The target was an ASCH domain-containing protein from Streptomyces.

Target sequence: MKALTVHQPWADAIAYGGKRIENRSWTPPAAAVGSTILIHAGKTFDPTARFVITDWKALDNWPDARGAIIATAVLAGHHRADGCCAPWGDARGHHWQLTDVQPLTEPVPCRGAQRLWTPGVAVQAIRTA

Starting nanobody, numbered sequentially along the chain: QVQLVESGGGLVQAGGSLRLSCGASGTLSSINLMGWYRQASGKQRELVASILNNGNPGYADSVKGRFTISRDNAKNTVYLQMNSLKPEDTAVYYCKATIYSNEGKKQYWGQGTQVTVSS

Here is the predicted structure of the unmutated complex.
């Protein structure tokens, strides 16, 4: 099962905030489309989120986990950005479409990596809420 | 380190108005959330209103239409205008700041200011 590392608060926005579009400059491998992926919250916080997340409840209530797997999602598809998918979709690059997002009952600490990567932790023990 | 100082509390009759201020000293990050919580005697502390440093406010349902939060980023100060006050608004009002950075989420609280609304 592959994982995708996402900066905060975007990782929490996926897990808890209804974000279903992830922005990437590359497209996923064909084999990953239709598969379940792990959402990994990285260590970095993206301050540009202040231009997109306007809901004060979002930032105050979300756990802000770092360096951990926090959810599962189905990578349902992807498309080239073309002014679509507001408010989550960027104007450029590719929009990855996520469905069936399931937060974990507890974050699973692990180091992240670039692109789609394979975690070294016991992924079979991951439980969703 | 961030320190928060509230002012503007007091005693007011029902239907009256008060304006709370909260000044922050110290360095705030490029993204921060400031707001107000309140705690009535014997109850849990509850969110009243908060505002991101981009100026977008949010309110608890119980205060929508009566309370207005605003901020002056140049002064690092947040304000809560409270109109049409009811006895149920009686509480200690606390300023809160949440700072988001690569070091994680950090939260700071003020000392609180008493608001008492008499019938």
């Amino acid at each position: 099962m592959k994982a995708l590392t996402v900066h905060q608060p975007w990782a929490d926005a996926i897990a808890y905030g209804g974000k279903r579009i992830e922005n990437r400059s590359w497209t996923p491998p064909a084999a990953a489309v239709g598969s379940t992926i792990l959402i990994h919250a990285g260590k970095t916080f993206d301050p540009t989120a202040r231009f997109v997340i306007t809901d004060w409840k979002a930032l105050d209530n979300w756990p802000d986990a770092r360096g951990a797997i926090i959810a599962t999602a189905v990578l349902a598809g992807h498309h080239r950005a073309d002014g679509c998918c507001a408010p989550w979709g960027d104007a450029r690059g590719h929009h990855w479409q996520l469905t069936d997002v399931q937060p974990l009952t507890e974050p699973v600490p692990c180091r992240g990596a670039q692109r789609l990567w394979t975690p070294g932790v016991a992924v079979q023990a991951i439980r969703t809420a | 380190q961030v320190q928060l100082v509230e002012s503007g509390g007091g005693l007011v009759q029902a239907g009256g108005s008060l304006r709370l201020s909260c000044g922050a000293s110290g360095t705030l990050s490029s993204i921060n959330l400031m707001g107000w919580y309140r705690q009535a005697s014997g109850k849990q502390r509850e969110l009243v209103a908060s505002i991101l440093n981009n100026g977008n406010p949010g309110y608890a349902d119980s205060v929508k239409g009566r309370f207005t939060i605003s901020r002056d980023n140049a002064k690092n100060t947040v304000y809560l205008q409270m109109n049409s006050l009811k006895p149920e608004d009686t509480a200690v009002y606390y300023c809160k700041a949440t700072i988001y950075s690569n070091e994680g989420k950090k939260q700071y609280w003020g000392q609180g200011t008493q608001v008492t609304v008499s019938s």

The structures and binding effects described here, however plausible, were computed rather than measured.

The first mutant carried phenylalanine in place of both Ile31 in CDR1 and Tyr100 in CDR3. Applied to this binder, the pair was predicted to be beneficial for binding. Ile31 had rested against the target's Phe45, Pro47 and Arg50, and the larger ring kept these partners while also reaching Leu59. Phe100 still packed against Phe45 and Leu59, although without a hydroxyl it gave up hydrogen bonds to the backbone of the target's Leu59 and Asp60. The binder's Gln107, meanwhile, gained hydrogen bonds to Asp60. Two nonpolar rings probably suited this hydrophobic patch, but their contributions could not be separated. The mutant became the parent sequence.

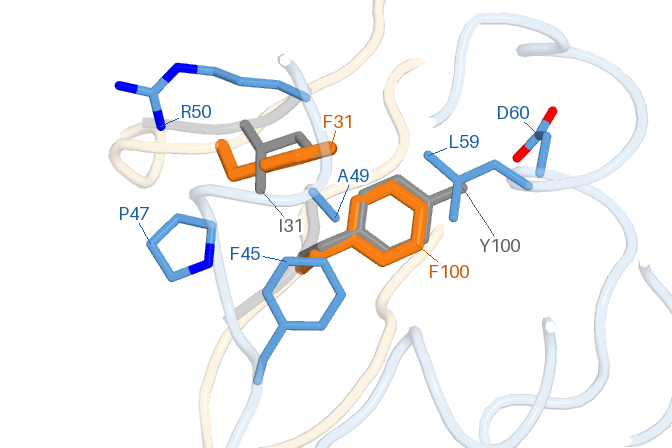
Phenylalanine in place of Ile31 and Tyr100 near the target's Phe45, Pro47, Arg50 and Leu59, with old side chains gray, new ones orange and target residues blue. Here and below, any dashes link polar atoms that lie close in one sampled model; some don't hold up in repeat predictions, and the text doesn't count them.

Arginine was next put in place of both Leu33 in CDR1 and Ser101 in CDR3. By the model's reckoning, this mutant was a far weaker binder than the parent sequence. Leu33 had lain against the target's Trp56 and Asp60, while the backbone of Ser101 had hydrogen-bonded to the target's Arg66. The mutant could not be placed reliably on the target, so its contacts were unknown. A long, charged side chain may have fitted poorly at position 33, or Arg101 may have been repelled by Arg66. Neither was kept.

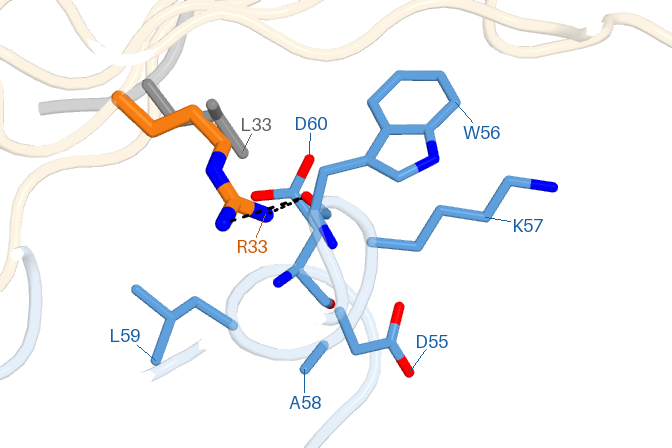
Arginine in place of Leu33, with the target's Trp56, Leu59 and Asp60.

Serine in place of Leu52 in CDR2, together with asparagine in place of Thr98 in CDR3, likely disfavored complex formation. Leu52 had bridged the target's Arg50 and Trp56, whereas the short serine reached only Trp56, and the binder's Asn54 settled against Arg50 instead. Asn98 preserved the threonine's hydrogen bond to the target's Asp60, but the binder's Gln107 lost its bonds to that residue. Either the smaller nonpolar surface or the thinner polar network could have been responsible, and the parent sequence stood.

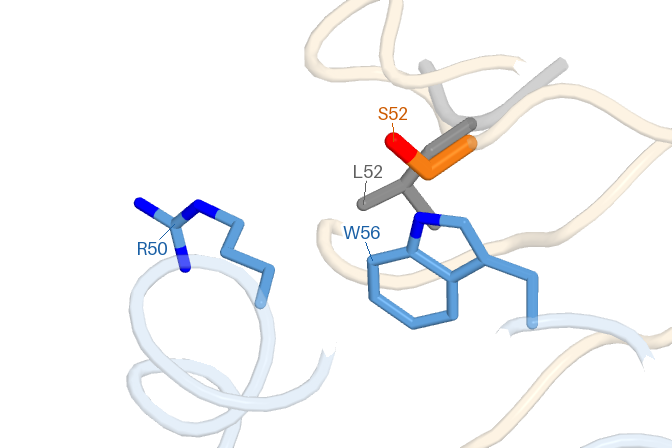
Serine in place of Leu52, with the target's Arg50 and Trp56.

Another mutant had isoleucine in place of Pro57 in CDR2 and glutamate in place of Asn102 in CDR3. Were these adopted, the model indicated, the target would be held more weakly. Both proline and isoleucine only grazed the target's Trp56. Glu102 retained the asparagine's packing against the target's Thr44 and its hydrogen bond to the Phe45 backbone, and it added packing against Phe45 and a backbone bond to Arg66. These contacts did not explain the decline, and both replacements were set aside.

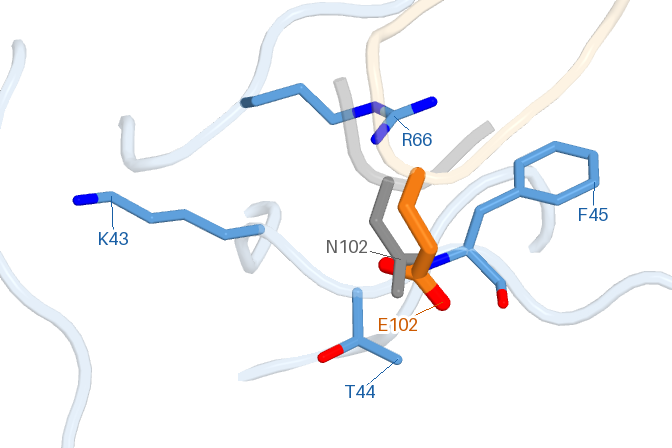
Glutamate in place of Asn102, with the target's Lys43, Thr44, Phe45 and Arg66.

CDR2 then received leucine in place of Ser50 and glutamate in place of Asn54. In predicted binding, this mutant was improved. Both original residues had been on the fringe of contact in the parent sequence. Leu50 now packed against the target's Trp56 and Asp60, and Glu54 lay along the target's Arg50 and formed a salt bridge with it. The binder's Leu33 also reached Leu59, though Gln107 lost one bond to Asp60. A nonpolar group beside an indole and a carboxylate beside an arginine were both plausible sources of the gain. The pair entered the parent sequence.

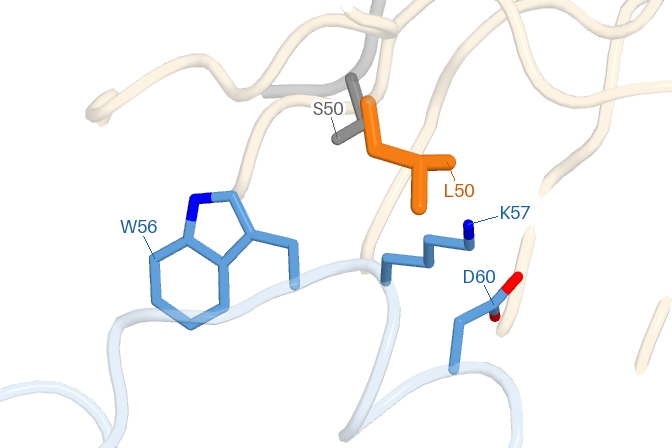
Leucine in place of Ser50, with the target's Trp56, Lys57 and Asp60.

Applied alone, glycine in place of Asn102 was predicted to be detrimental to binding. The packing against the target's Thr44 and the hydrogen bond to the Phe45 backbone both disappeared, leaving only a new backbone bond to Arg66. The asparagine had apparently helped fasten CDR3 to this target loop, and glycine may also have made CDR3 more flexible. Asn102 was retained.

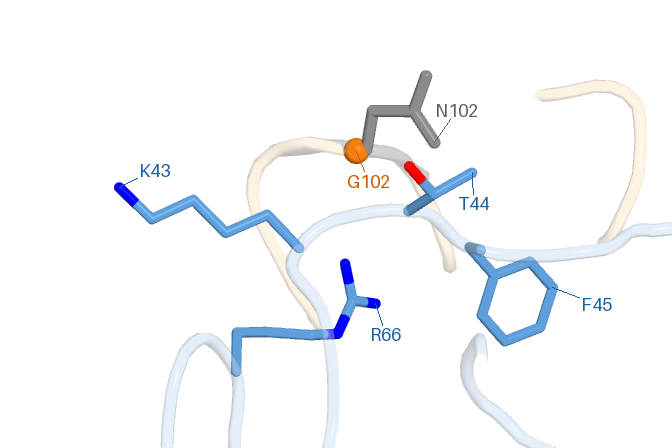
Glycine in place of Asn102, with the target's Thr44, Phe45 and Arg66.

With tyrosine in place of Phe31, the nanobody was, by the model's reckoning, a weaker binder than the parent sequence. The ring kept its contacts with the target's Phe45, Pro47, Arg50 and Leu59 and added Ala49, but the binder's Leu33 lost touch with Leu59. The hydroxyl made no hydrogen bond to the target, so it may have shed water without compensation or nudged the neighboring packing. Phenylalanine stayed.

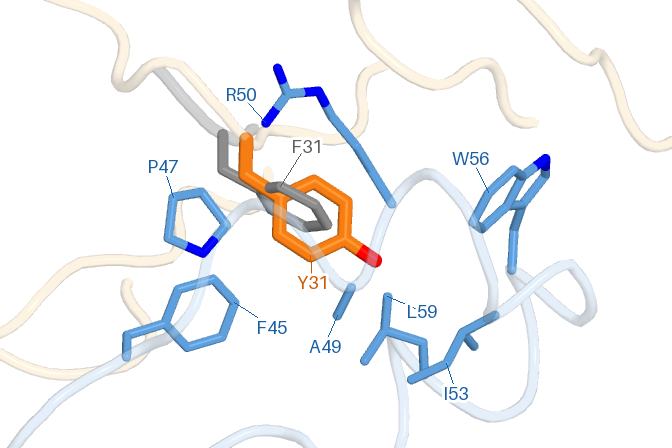
Tyrosine in place of Phe31, with the target's Phe45, Pro47, Ala49, Arg50 and Leu59.

Isoleucine in place of Leu33, combined with glycine in place of Asn102, likely disfavored complex formation by a wide margin. Ile33 still met the target's Leu59 and Asp60 but no longer Trp56. Gly102 lacked the asparagine's hold on Thr44 and Phe45 and merely brushed Lys43 and Arg66. Because the glycine alone had cost less, isoleucine probably added to the damage, perhaps because its branch lies closer to the backbone than leucine's and presents a different shape. The mutant was discarded.

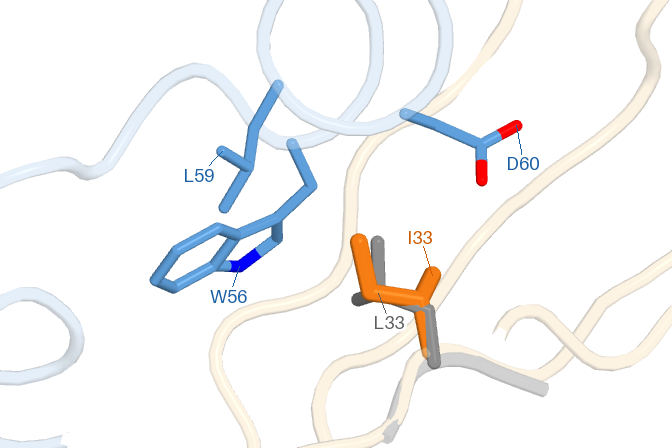
Isoleucine in place of Leu33, with the target's Trp56, Leu59 and Asp60.

The next mutant had glycine in place of Ser29 in CDR1. With this replacement adopted, the target was expected to be held more tightly. Neither residue made lasting contact with the target, but the backbone of the adjacent Ser30 gained a hydrogen bond to the target's Arg50. The binder's Glu54 and Asn56 stopped packing against Arg50 and Trp56, respectively, while keeping their polar links. The effect seemed indirect, with glycine perhaps letting CDR1 take a more favorable course. Gly29 joined the parent sequence.

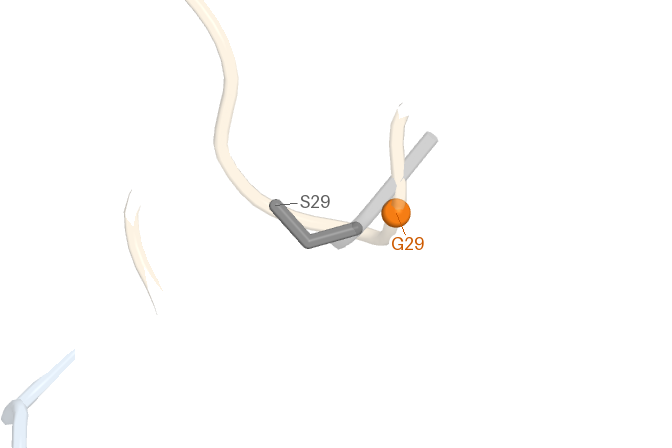
Glycine in place of Ser29, with no target residue near enough to be drawn.

Valine in place of Leu50 left predicted binding impaired. Leucine had spanned the target's Trp56 and Asp60, whereas valine touched Trp56 and Lys57 and missed Asp60. Since both side chains are nonpolar, the extra reach of leucine appeared to matter, and it was kept.

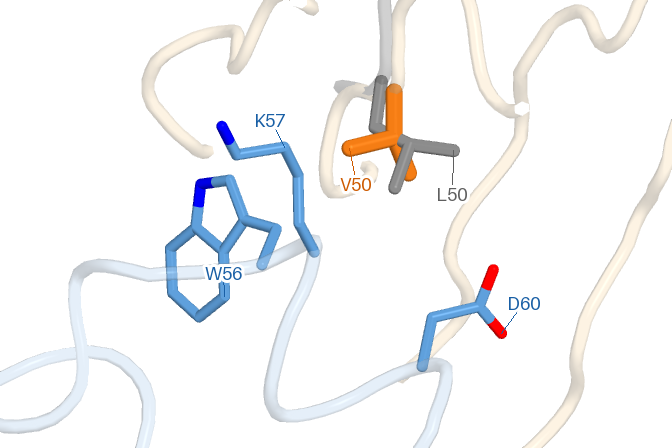
Valine in place of Leu50, with the target's Trp56, Lys57 and Asp60.

Applied to CDR2, arginine in place of Asn56 was predicted to be roughly neutral for binding. The backbone hydrogen bond to the target's Trp56 survived, and the arginine added packing against that residue and a bond to the backbone of the target's Arg50. However, it also brought a positive charge close to Arg50. Elsewhere, the binder's Glu54 and Lys96 gained packing, and Ser30 lost its hydrogen bond. Gains and losses may have canceled, and the parent sequence was left as it was.

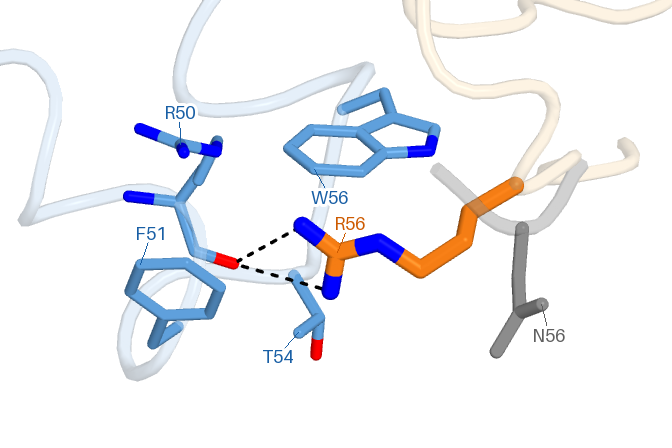
Arginine in place of Asn56, with the target's Arg50, Phe51, Thr54 and Trp56.

Phenylalanine in place of Leu33 was then paired with tryptophan in place of Asn102. The model reckoned this mutant a far weaker binder than the parent sequence. Phe33 touched the same target residues as leucine, namely Trp56, Leu59 and Asp60. Trp102, despite its size, only skimmed Lys43 and Arg66, and the contacts with Thr44 and Phe45 were gone. The binder's Ser30 lost its bond to Arg50, while Glu54 and Asn56 regained packing. The lost CDR3 attachment was a likely cause, although crowding by Phe33 could not be excluded. Neither replacement was carried forward.

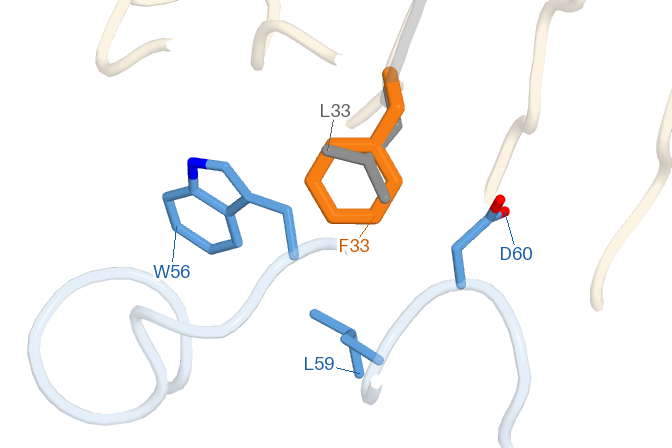
Phenylalanine in place of Leu33, with the target's Trp56, Leu59 and Asp60.

Glutamine in place of Glu103 in CDR3 likely left complex formation about unaffected. Neither side chain engaged the target steadily, which was consistent with this charge mattering little. The glutamate remained.

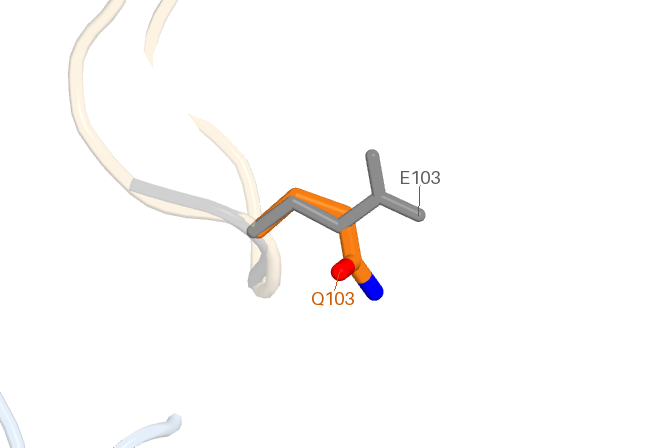
Glutamine in place of Glu103, with no target residue near enough to be drawn.

A further mutant carried tyrosine in place of Leu52 and methionine in place of Gly58, both in CDR2. Had they been adopted, the target would have been held about as tightly, according to the model. Tyr52 bridged the target's Arg50 and Trp56 as leucine had. Met58 packed against Asp55, Trp56 and Lys57, where glycine had scarcely reached Trp56, and the binder's Asn56 also gained packing on Trp56. In exchange, the binder's Ser30 and Glu54 lost their hydrogen bond and salt bridge to Arg50, and Leu33 lost contact with Leu59. The new packing may simply have offset these losses, and the parent sequence was unchanged.

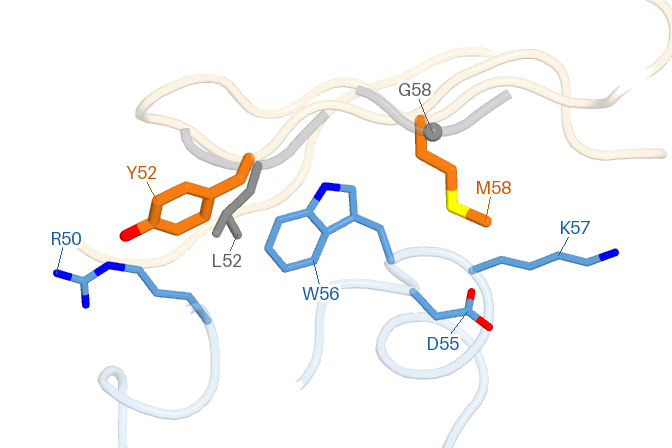
Tyrosine in place of Leu52 and methionine in place of Gly58, with the target's Arg50, Asp55, Trp56 and Lys57.

With glycine in place of Leu50 and glutamate in place of Asn53, both in CDR2, computed binding was impaired. Gly50 lost the contact with the target's Asp60 and only grazed Trp56, while Glu53 lacked even the asparagine's faint contact with the target's Arg50. The binder's Leu47, Glu54 and Asn56 picked up packing, but Leu33 and Leu52 each lost a partner, and Asn56 lost its backbone bond to Trp56. As with valine, shortening position 50 probably left a gap, although Glu53 may have contributed. The mutant was not kept.

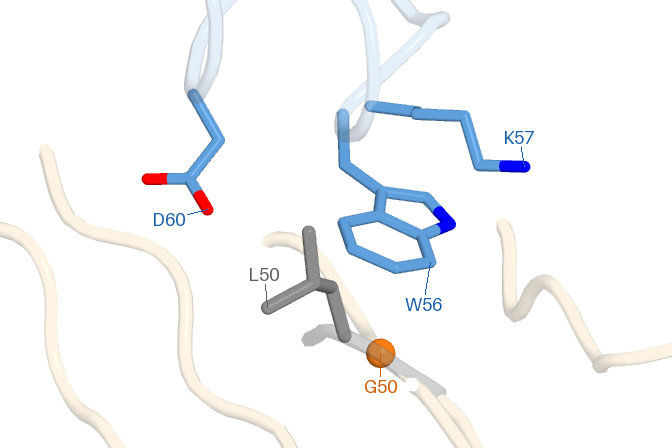
Glycine in place of Leu50, with the target's Trp56, Lys57 and Asp60.

The best design overall carried five replacements: Gly29, Phe31, Leu50, Glu54 and Phe100. It was predicted to bind far better than the starting nanobody, and its interface was modelled with confidence.

Final sequence: QVQLVESGGGLVQAGGSLRLSCGASGTLGSFNLMGWYRQASGKQRELVALILNEGNPGYADSVKGRFTISRDNAKNTVYLQMNSLKPEDTAVYYCKATIFSNEGKKQYWGQGTQVTVSS

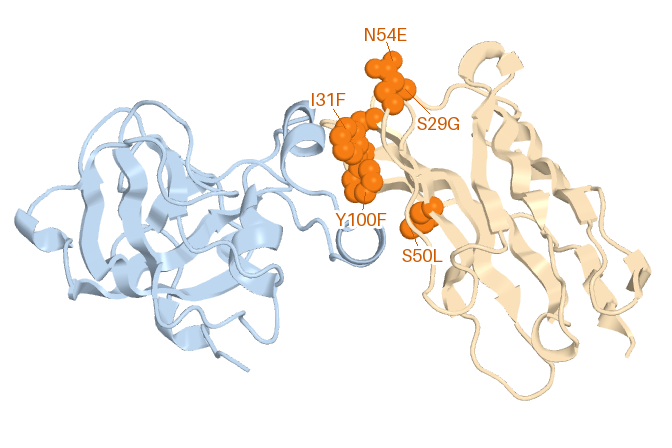
The final complex, with the target pale blue, the nanobody pale orange and the side chains that differ from the start as orange spheres.

The predictions favored well-fitted nonpolar side chains at the center of the interface. The binder's Phe31 and Phe100 shared the target's Phe45 and Leu59, with phenylalanine preferred to tyrosine at position 31. Leucines at 33, 50 and 52 surrounded the target's Trp56, and position 52 also tolerated tyrosine alongside Met58.

Polar groups completed the site. The target's Asp60 was held by the binder's Tyr37, Lys96, Thr98 and Lys105, which were present from the start. The target's Arg50 took a salt bridge from Glu54 and, once position 29 was glycine, a backbone bond from Ser30, though other contacts could apparently stand in for both. Asn102 supplied a compact amide for the target loop at Thr44 and Phase45's backbone.

The predictions argued against shortening Leu50, adding a hydroxyl to Phe31 or removing the side chain of Asn102. Every mutant that altered Leu33 fared far worse, and the one with Ser52 also declined, though each carried a second replacement. Added contacts alone were no assurance of better predicted binding, which seemed to depend on matching side-chain shape and polarity to each part of the surface.